The target is Immunity protein 22, from bacteria.

Target sequence: MEQEGFVSVWAGVFETDQALKEYFDDIAGRDISPFSLDFFDGCDIYPFDIDFSERSVHEFTTDPEVLVCHYSEGTAIGPELKKLFPQGLEQPCNTAILVYNYRYDPEESGFNPNAPVTFLGAVPCDLD

Starting nanobody, numbered sequentially along the chain: EVQLVESGGGLVQAGGSLRLSCVASGITELSKVMAWYRQPPGNERDWVATIDDDSTYYADSVKGRFTVSRDNAKNTLYLQMNSLEPEDTATYYCWDAKYHIWGQGTLVTVSS

Backbone model:
Amino acid sequence: MEQEGFVSVWAGVFETDQALKEYFDDIAGRDISPFSLDFFDGCDIYPFDIDFSERSVHEFTTDPEVLVCHYSEGTAIGPELKKLFPQGLEQPCNTAILVYNYRYDPEESGFNPNAPVTFLGAVPCDLD
Amino acid sequence: EVQLVESGGGLVQAGGSLRLSCVASGITELSKVMAWYRQPPGNERDWVATIDDDSTYYADSVKGRFTVSRDNAKNTLYLQMNSLEPEDTATYYCWDAKYHIWGQGTLVTVSS
């Protein structure tokens, strides 16, 4: 659900930036990405503005603040994620996917439990 | 088809050691990033260790006691478990980050 003042955050492991790029590329012969299959029921149009998203491969960490420190709003998002994971992430991740102005709800949208990323939560994040 | 098969589990007394193996088939070389997880009876799967080429990462509960390593010539990932404790009792799973697949698991039981 598109919702201003929120950011939805996934974390996981990709071996390379190219592997992460391919996770968002359309599958051959379909207008559907693996990310859409895993979290959006294979919709061919995302329910969010792709221009308001960020993703990249960085160092491995269990610290939510380190996970997002390289991103545009990392200083605002990191502390909010730490409230959800005060003991750190359950496993080290080298990748975050941020979707701004969107509040993902895994109970309303189907998701693949074997996906390469896990939804961590939607947290407050006001874009200026 | 890429498959992972764990072995080396069994019954061991507290303070003992075991080495787990994870053999990958259907590929010519192990993936860059691989990991070990464990699922204690009646509980959720917990992360144990990750290897990324030569870099290794460990859960706090196993750090200093467990060592993850790889043998690329044998397409095998290892988990050396020393100073085993009853809370280490679990089914241990191998995981591959490239293909996002799991093995079938191998049971480790640590008796007091």

All structures and binding effects described here come from computation, not from measurement.

## Variant 1: p.Ser31Asp

Ser31, in the binder's CDR1 loop, only grazes the target's Glu15. With aspartate in its place, computed binding drops sharply. No reliable pose emerges, so repulsion between the two acids and a poor fit for the larger side chain are only guesses.

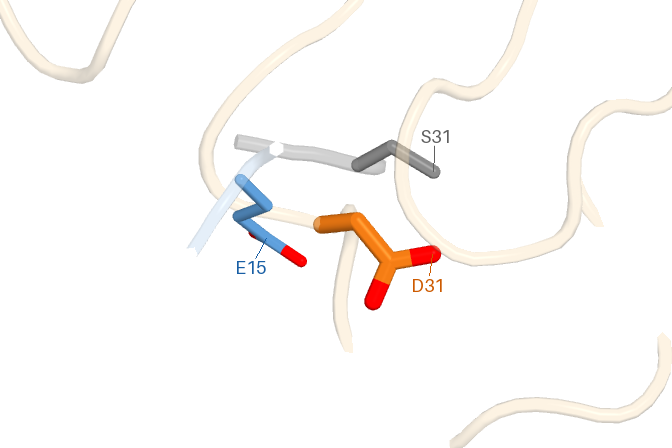
p.Ser31Asp beside target Glu15, with the old side chain in gray, the new one in orange and the target in blue. The close-ups each come from a single predicted structure, whose polar contacts are dashed; the text counts only contacts that most of the models share.

## Variant 2: p.Thr50Ala

Thr50 in CDR2 lightly touches the target's Phe60 and Pro92. Trimming it to alanine is predicted to weaken binding. The nanobody adopts a different pose, with Ala50 brushing target Ile27, which suggests that threonine helps set the original orientation.

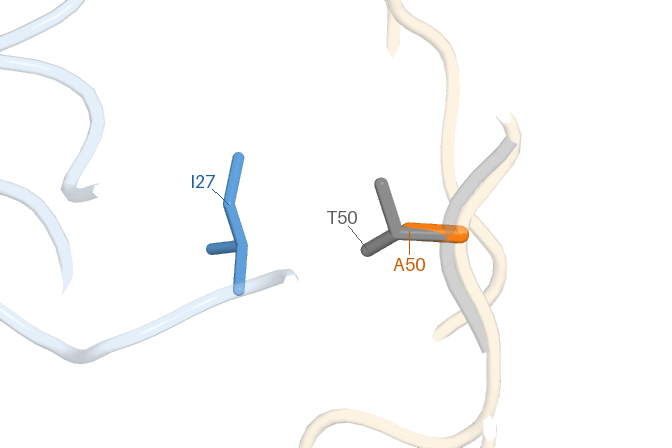
p.Thr50Ala and target Ile27, with the old binder superimposed on the new pose.

## Variant 3: p.Ser31Arg

Binder Ser31, at the fringe of target Glu15, now becomes a long, positively charged arginine. Predicted binding is much weaker, and the model cannot place the binder with confidence. Since both charges fare badly, this position may need a small side chain.

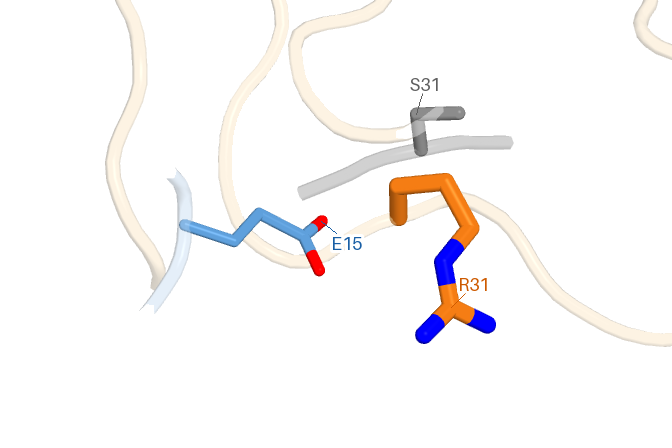
p.Ser31Arg beside target Glu15.

## Variant 4: p.Asp52Gln

Asp52 in CDR2 rests against the target's Phe60. Computed binding goes down when the longer, neutral glutamine replaces it. Gln52 meets the same ring, so the contacts do not explain the loss, though giving up a charge may matter.

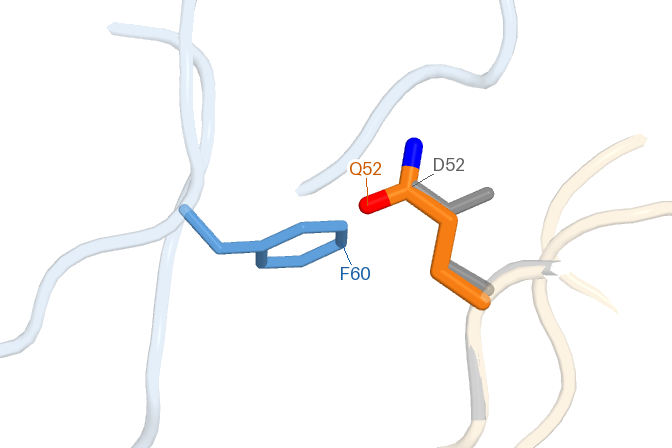
p.Asp52Gln with target Phe60.

## Variant 5: p.Tyr57His

Tyr57, also in CDR2, lies against target Phe60. Substituting histidine is predicted to weaken binding greatly, and no dependable pose remains. The smaller, more polar ring probably cannot supply tyrosine's aromatic packing.

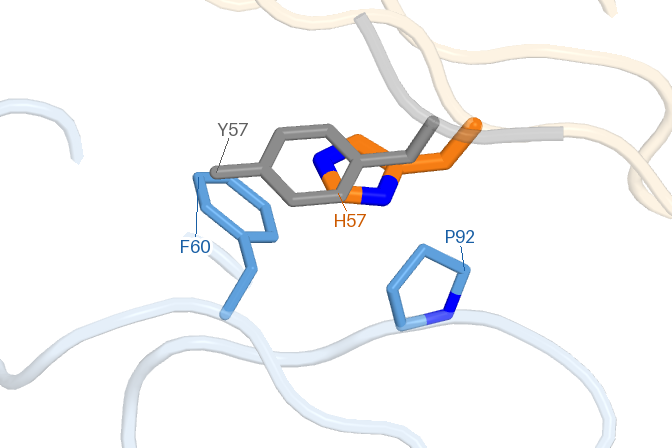
p.Tyr57His with target Phe60 and Pro92.

## Variant 6: p.Ser55Thr

Ser55 in CDR2 has no lasting contact with the target, and threonine adds a methyl group to it. Computed binding goes up, so this variant replaces the starting design as the baseline.

Thr55 makes no steady contact either, but binder Thr50 now settles against target Phe60 while binder Val33 loses its packing on that ring. The branched side chain may act indirectly, by adjusting the loop's shape.

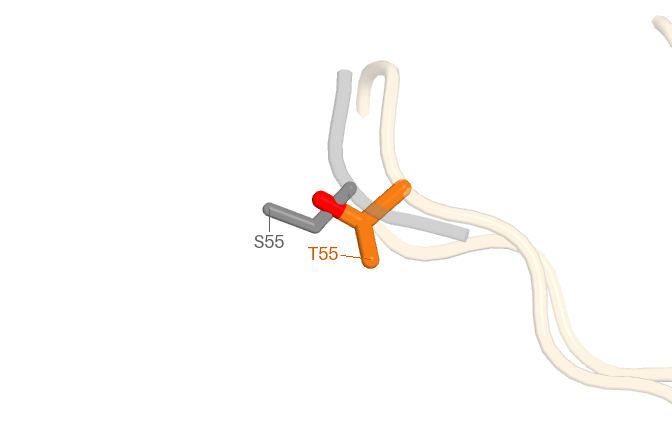
p.Ser55Thr, with no target residue near enough to show.

## Variant 7: p.Lys98His

In the new baseline, Lys98 of CDR3 only just reaches target Glu15. Histidine here lowers computed binding.

His98 lies against Glu15 and hydrogen-bonds to it, but binder Arg45 loses its hydrogen bond to target Asn114. The binder's Tyr57 and His100 also lose their packing on target Pro92 and Phe14, respectively. These losses, perhaps along with the missing positive charge, seem to outweigh the new bond.

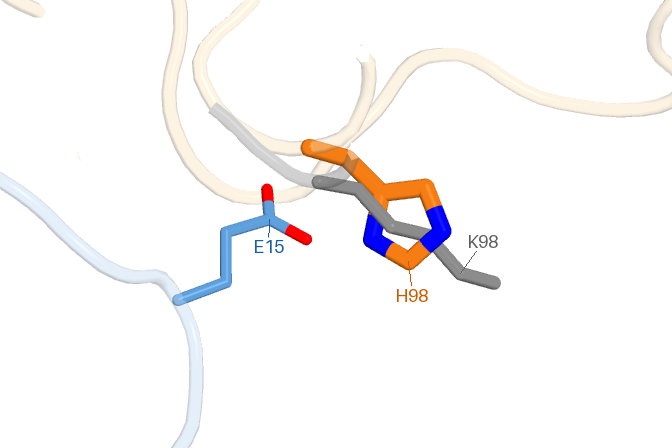
p.Lys98His beside target Glu15.

## Variant 8: p.Thr50Val

Binder Thr50, now resting on target Phe60, becomes valine, which has a similar shape but a methyl in place of the hydroxyl. Computed binding falls steeply.

Val50 still meets Phe60, binder Val33 rejoins it, and binder Trp47 reaches target Thr62. However, the Arg45, Tyr57 and His100 contacts lost in the previous variant disappear here too, and binder Glu44 comes close to the like-charged target Glu90. Threonine's hydroxyl may help keep the wider interface aligned.

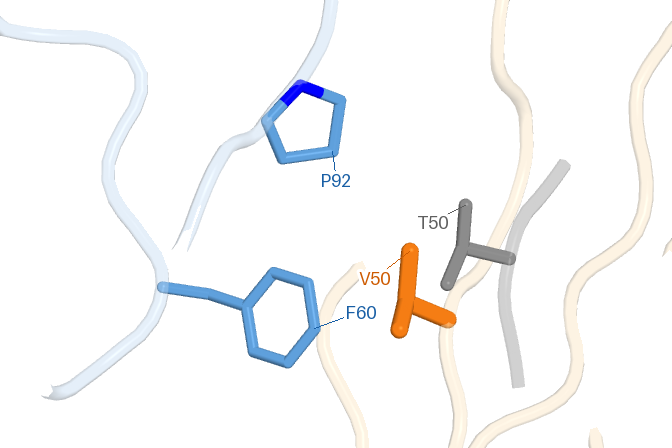
p.Thr50Val with target Phe60 and Pro92.

## Variant 9: p.Lys98Arg

Binder Lys98, in glancing contact with target Glu15, is exchanged for arginine. The substitution is predicted to strengthen binding and joins p.Ser55Thr in the baseline.

Arg98 packs against Glu15, and neighboring binder Ala97 gains a backbone-to-backbone hydrogen bond with the same residue. Arginine keeps the positive charge and spreads it over a broad, flat group, which likely suits the glutamate better.

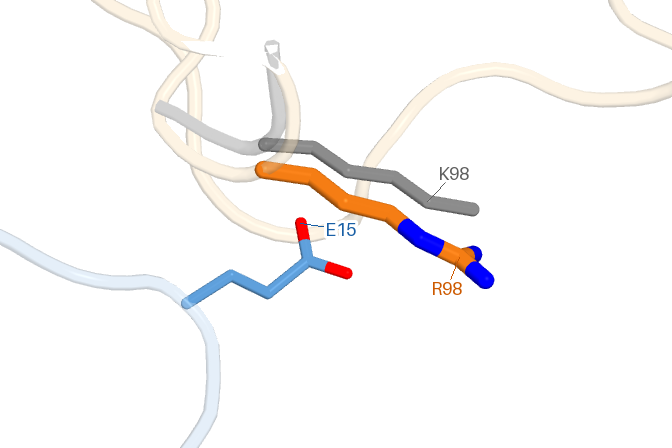
p.Lys98Arg beside target Glu15.

## Variant 10: p.Asp52Lys

This substitution reverses the charge of binder Asp52, which sits against target Phe60. Computed binding is essentially unchanged, and the baseline keeps aspartate. Lys52 holds the same contact, so the sign of the charge appears to matter little.

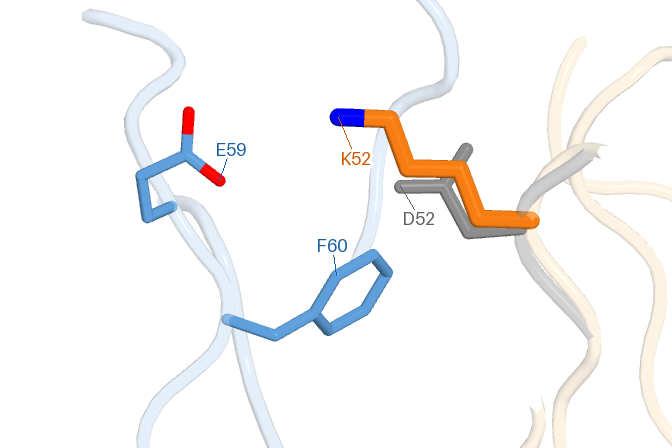
p.Asp52Lys with target Glu59 and Phe60.

## Variant 11: p.Asp52Leu

The same binder aspartate, next to target Phe60, becomes a hydrophobic leucine. The result is a large loss of predicted binding. Leu52 still lies on the ring, so the contacts offer no explanation. Taken with glutamine and lysine, this suggests a partly exposed position that prefers a charged, well-hydrated side chain.

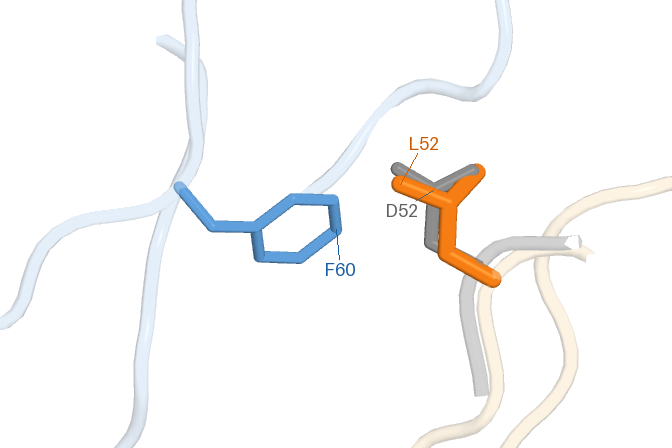
p.Asp52Leu with target Phe60.

## Variant 12: p.Val33Ala

Val33 in CDR1 packs against target Glu15 and hydrogen-bonds to it through the backbone. Shortening it to alanine sends computed binding far down.

Ala33 merely skims target Glu15 and Phe60, without that bond. Packing is also lost between binder Lys32, Thr50 and Trp95 and their respective target partners Glu15, Phe60 and Pro116, although binder His100 gains a hydrogen bond to the backbone of target Val13. Valine's bulk probably seats CDR1 and supports the contacts around it.

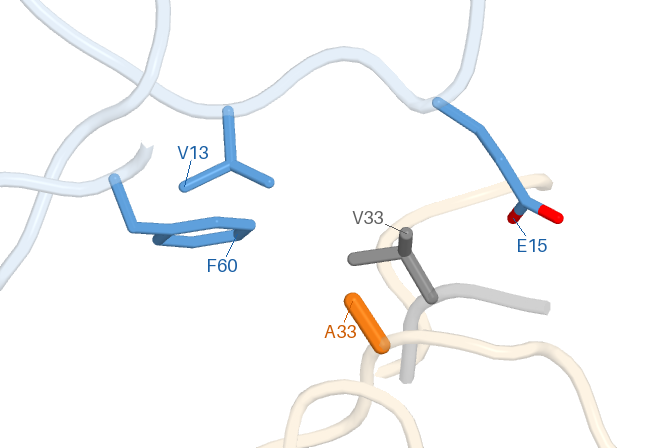
p.Val33Ala with target Val13, Glu15 and Phe60.

## Variant 13: p.Thr50Phe

Binder Thr50, a neighbor of target Phe60, is replaced by a much larger aromatic residue. Binding is predicted to weaken.

Phe50 contacts both Phe60 and Pro92 on the target, and binder Val33 regains Phe60. In exchange, binder Tyr37 and Tyr57 lose their packing on target Gln91 and Pro92, and binder Arg45 loses its bond to target Asn114. The ring may make room for itself at the expense of other contacts.

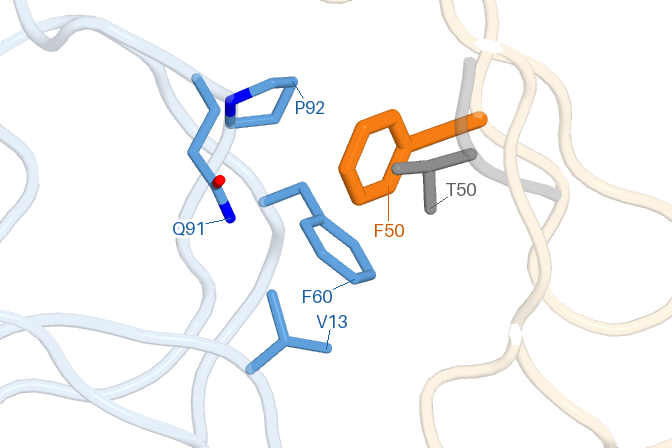
p.Thr50Phe among target Val13, Phe60, Gln91 and Pro92.

## Variant 14: p.His100Asn

His100 in CDR3 touches the target's Phe14 and Pro116. With asparagine there, computed binding rises, and the substitution is carried forward alongside p.Ser55Thr and p.Lys98Arg. Asn100 keeps only the Pro116 contact, so the contacts alone do not account for the gain. A smaller polar group may simply fit more comfortably.

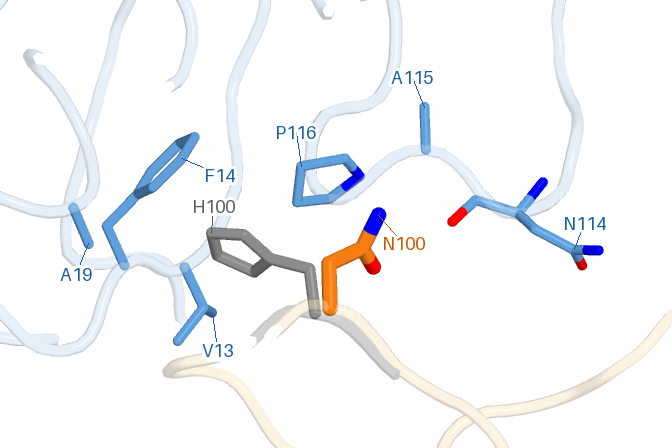
p.His100Asn with nearby target residues, including Phe14, Asn114 and Pro116.

## Variant 15: p.Lys32Glu

Lys32 in CDR1 lies along target Glu15 and bonds to it through the backbone. Switching to glutamate leaves computed binding about level, and lysine stays in the baseline. Glu32 preserves both interactions, while binder Ala97 picks up target Phe14. The charge reversal is probably tolerated because the hydrogen bond comes from the main chain.

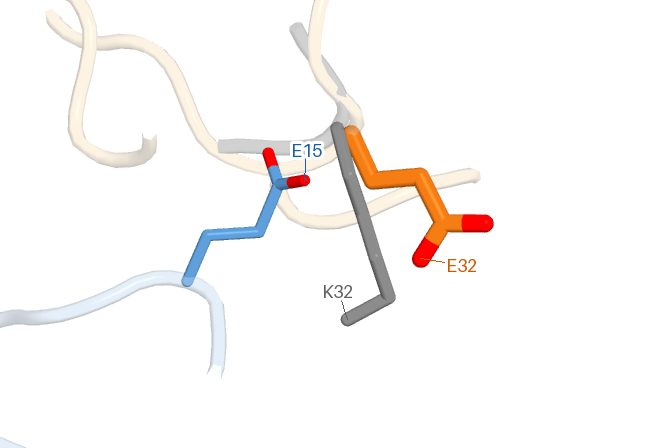
p.Lys32Glu beside target Glu15.

## Variant 16: p.Ala97Pro

In the current baseline, Ala97 of CDR3 makes only faint contact with target Val13 and Glu15. Proline is predicted to weaken binding severely.

Pro97 packs against Val13, and binder Asn100 gains a hydrogen bond to the backbone of target Asn114. Binder Trp102 loses its own bond to that backbone, however, and binder Val33 loses its bond to Glu15. Proline is rigid and lacks a backbone NH, so it may reshape CDR3 and disturb the adjacent loop.

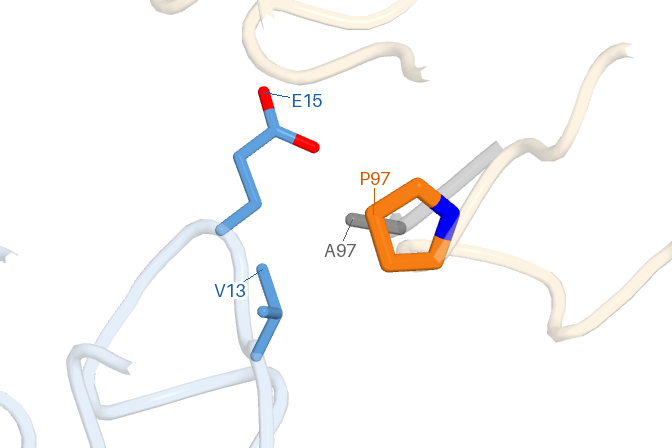
p.Ala97Pro with target Val13 and Glu15.

## Variant 17: p.Thr50Ala

Alanine replaces binder Thr50 again, this time in a baseline where the threonine rests on target Phe60. Computed binding drops a long way. Ala50 has no stable target contact, and the penalty may be larger than in the starting design because there is now more packing to lose.

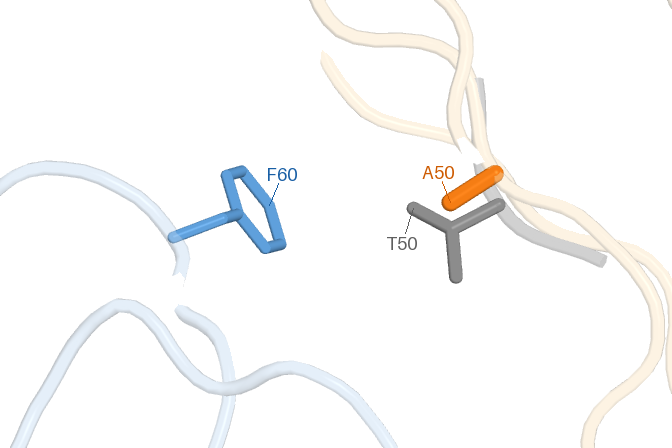
p.Thr50Ala with target Phe60.

## Variant 18: p.Val33Ile

Binder Val33, which holds target Glu15 through packing and a backbone hydrogen bond, grows by one carbon to isoleucine. Predicted binding hardly moves, so valine is retained. Ile33 keeps both interactions and also reaches target Val13 and Phe60. Valine seems to provide all the bulk this position needs.

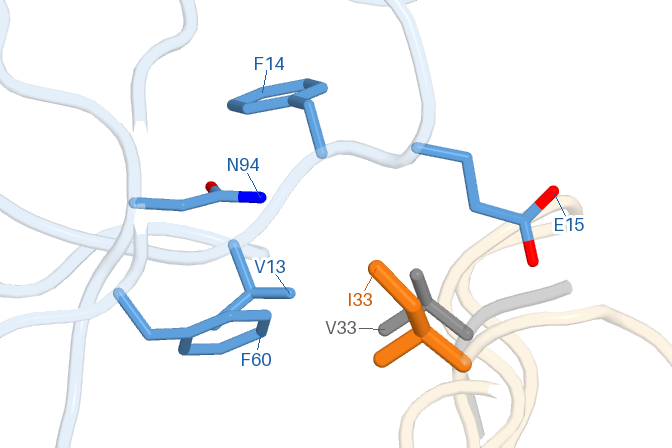
p.Val33Ile with nearby target residues, including Val13, Glu15 and Phe60.

## What the target wants from a binder

The best design is p.Ser55Thr + p.Lys98Arg + p.His100Asn. Its computed binding is far stronger than that of the starting nanobody, and its interface is modelled with confidence.

Final sequence: EVQLVESGGGLVQAGGSLRLSCVASGITELSKVMAWYRQPPGNERDWVATIDDDTTYYADSVKGRFTVSRDNAKNTLYLQMNSLEPEDTATYYCWDARYNIWGQGTLVTVSS

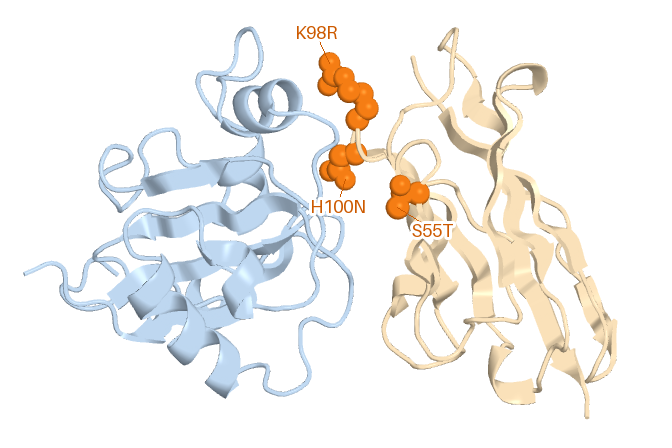
The final complex, with the target in pale blue, the binder in pale orange and the substituted side chains as orange spheres.

Around the target's Glu15, the predictions favor backbone hydrogen bonds from binder positions 32 and 33, with arginine at 98 alongside. Position 32 accepts either lysine or glutamate, while 33 needs a branched hydrophobic residue such as valine or isoleucine.

At the target's Phe60, they favor a binder with tyrosine at 57, a charged residue at 52 and threonine at 50, where smaller, larger and similarly shaped nonpolar replacements all lower computed binding. Threonine at 55 helps without making steady contact itself.

Elsewhere, binder Trp95 covers target Val13 and Pro116, and asparagine is preferred to histidine at binder position 100, also against Pro116. The nanobody framework takes part too: its Tyr37 and Trp47 meet the target's Gln91 and Pro92 patch, and its Arg45 and Trp102 hydrogen-bond to target Asn114. Trp95 and these framework residues are never varied, so their importance rests on the modelled contacts alone.

The predictions argue against larger, charged residues at binder position 31, alanine at 33, glutamine or leucine at 52, histidine at 57 or 98, and proline at 97. More broadly, they favor modest substitutions that preserve the existing hydrogen bonds over those that gain a local contact at the cost of others.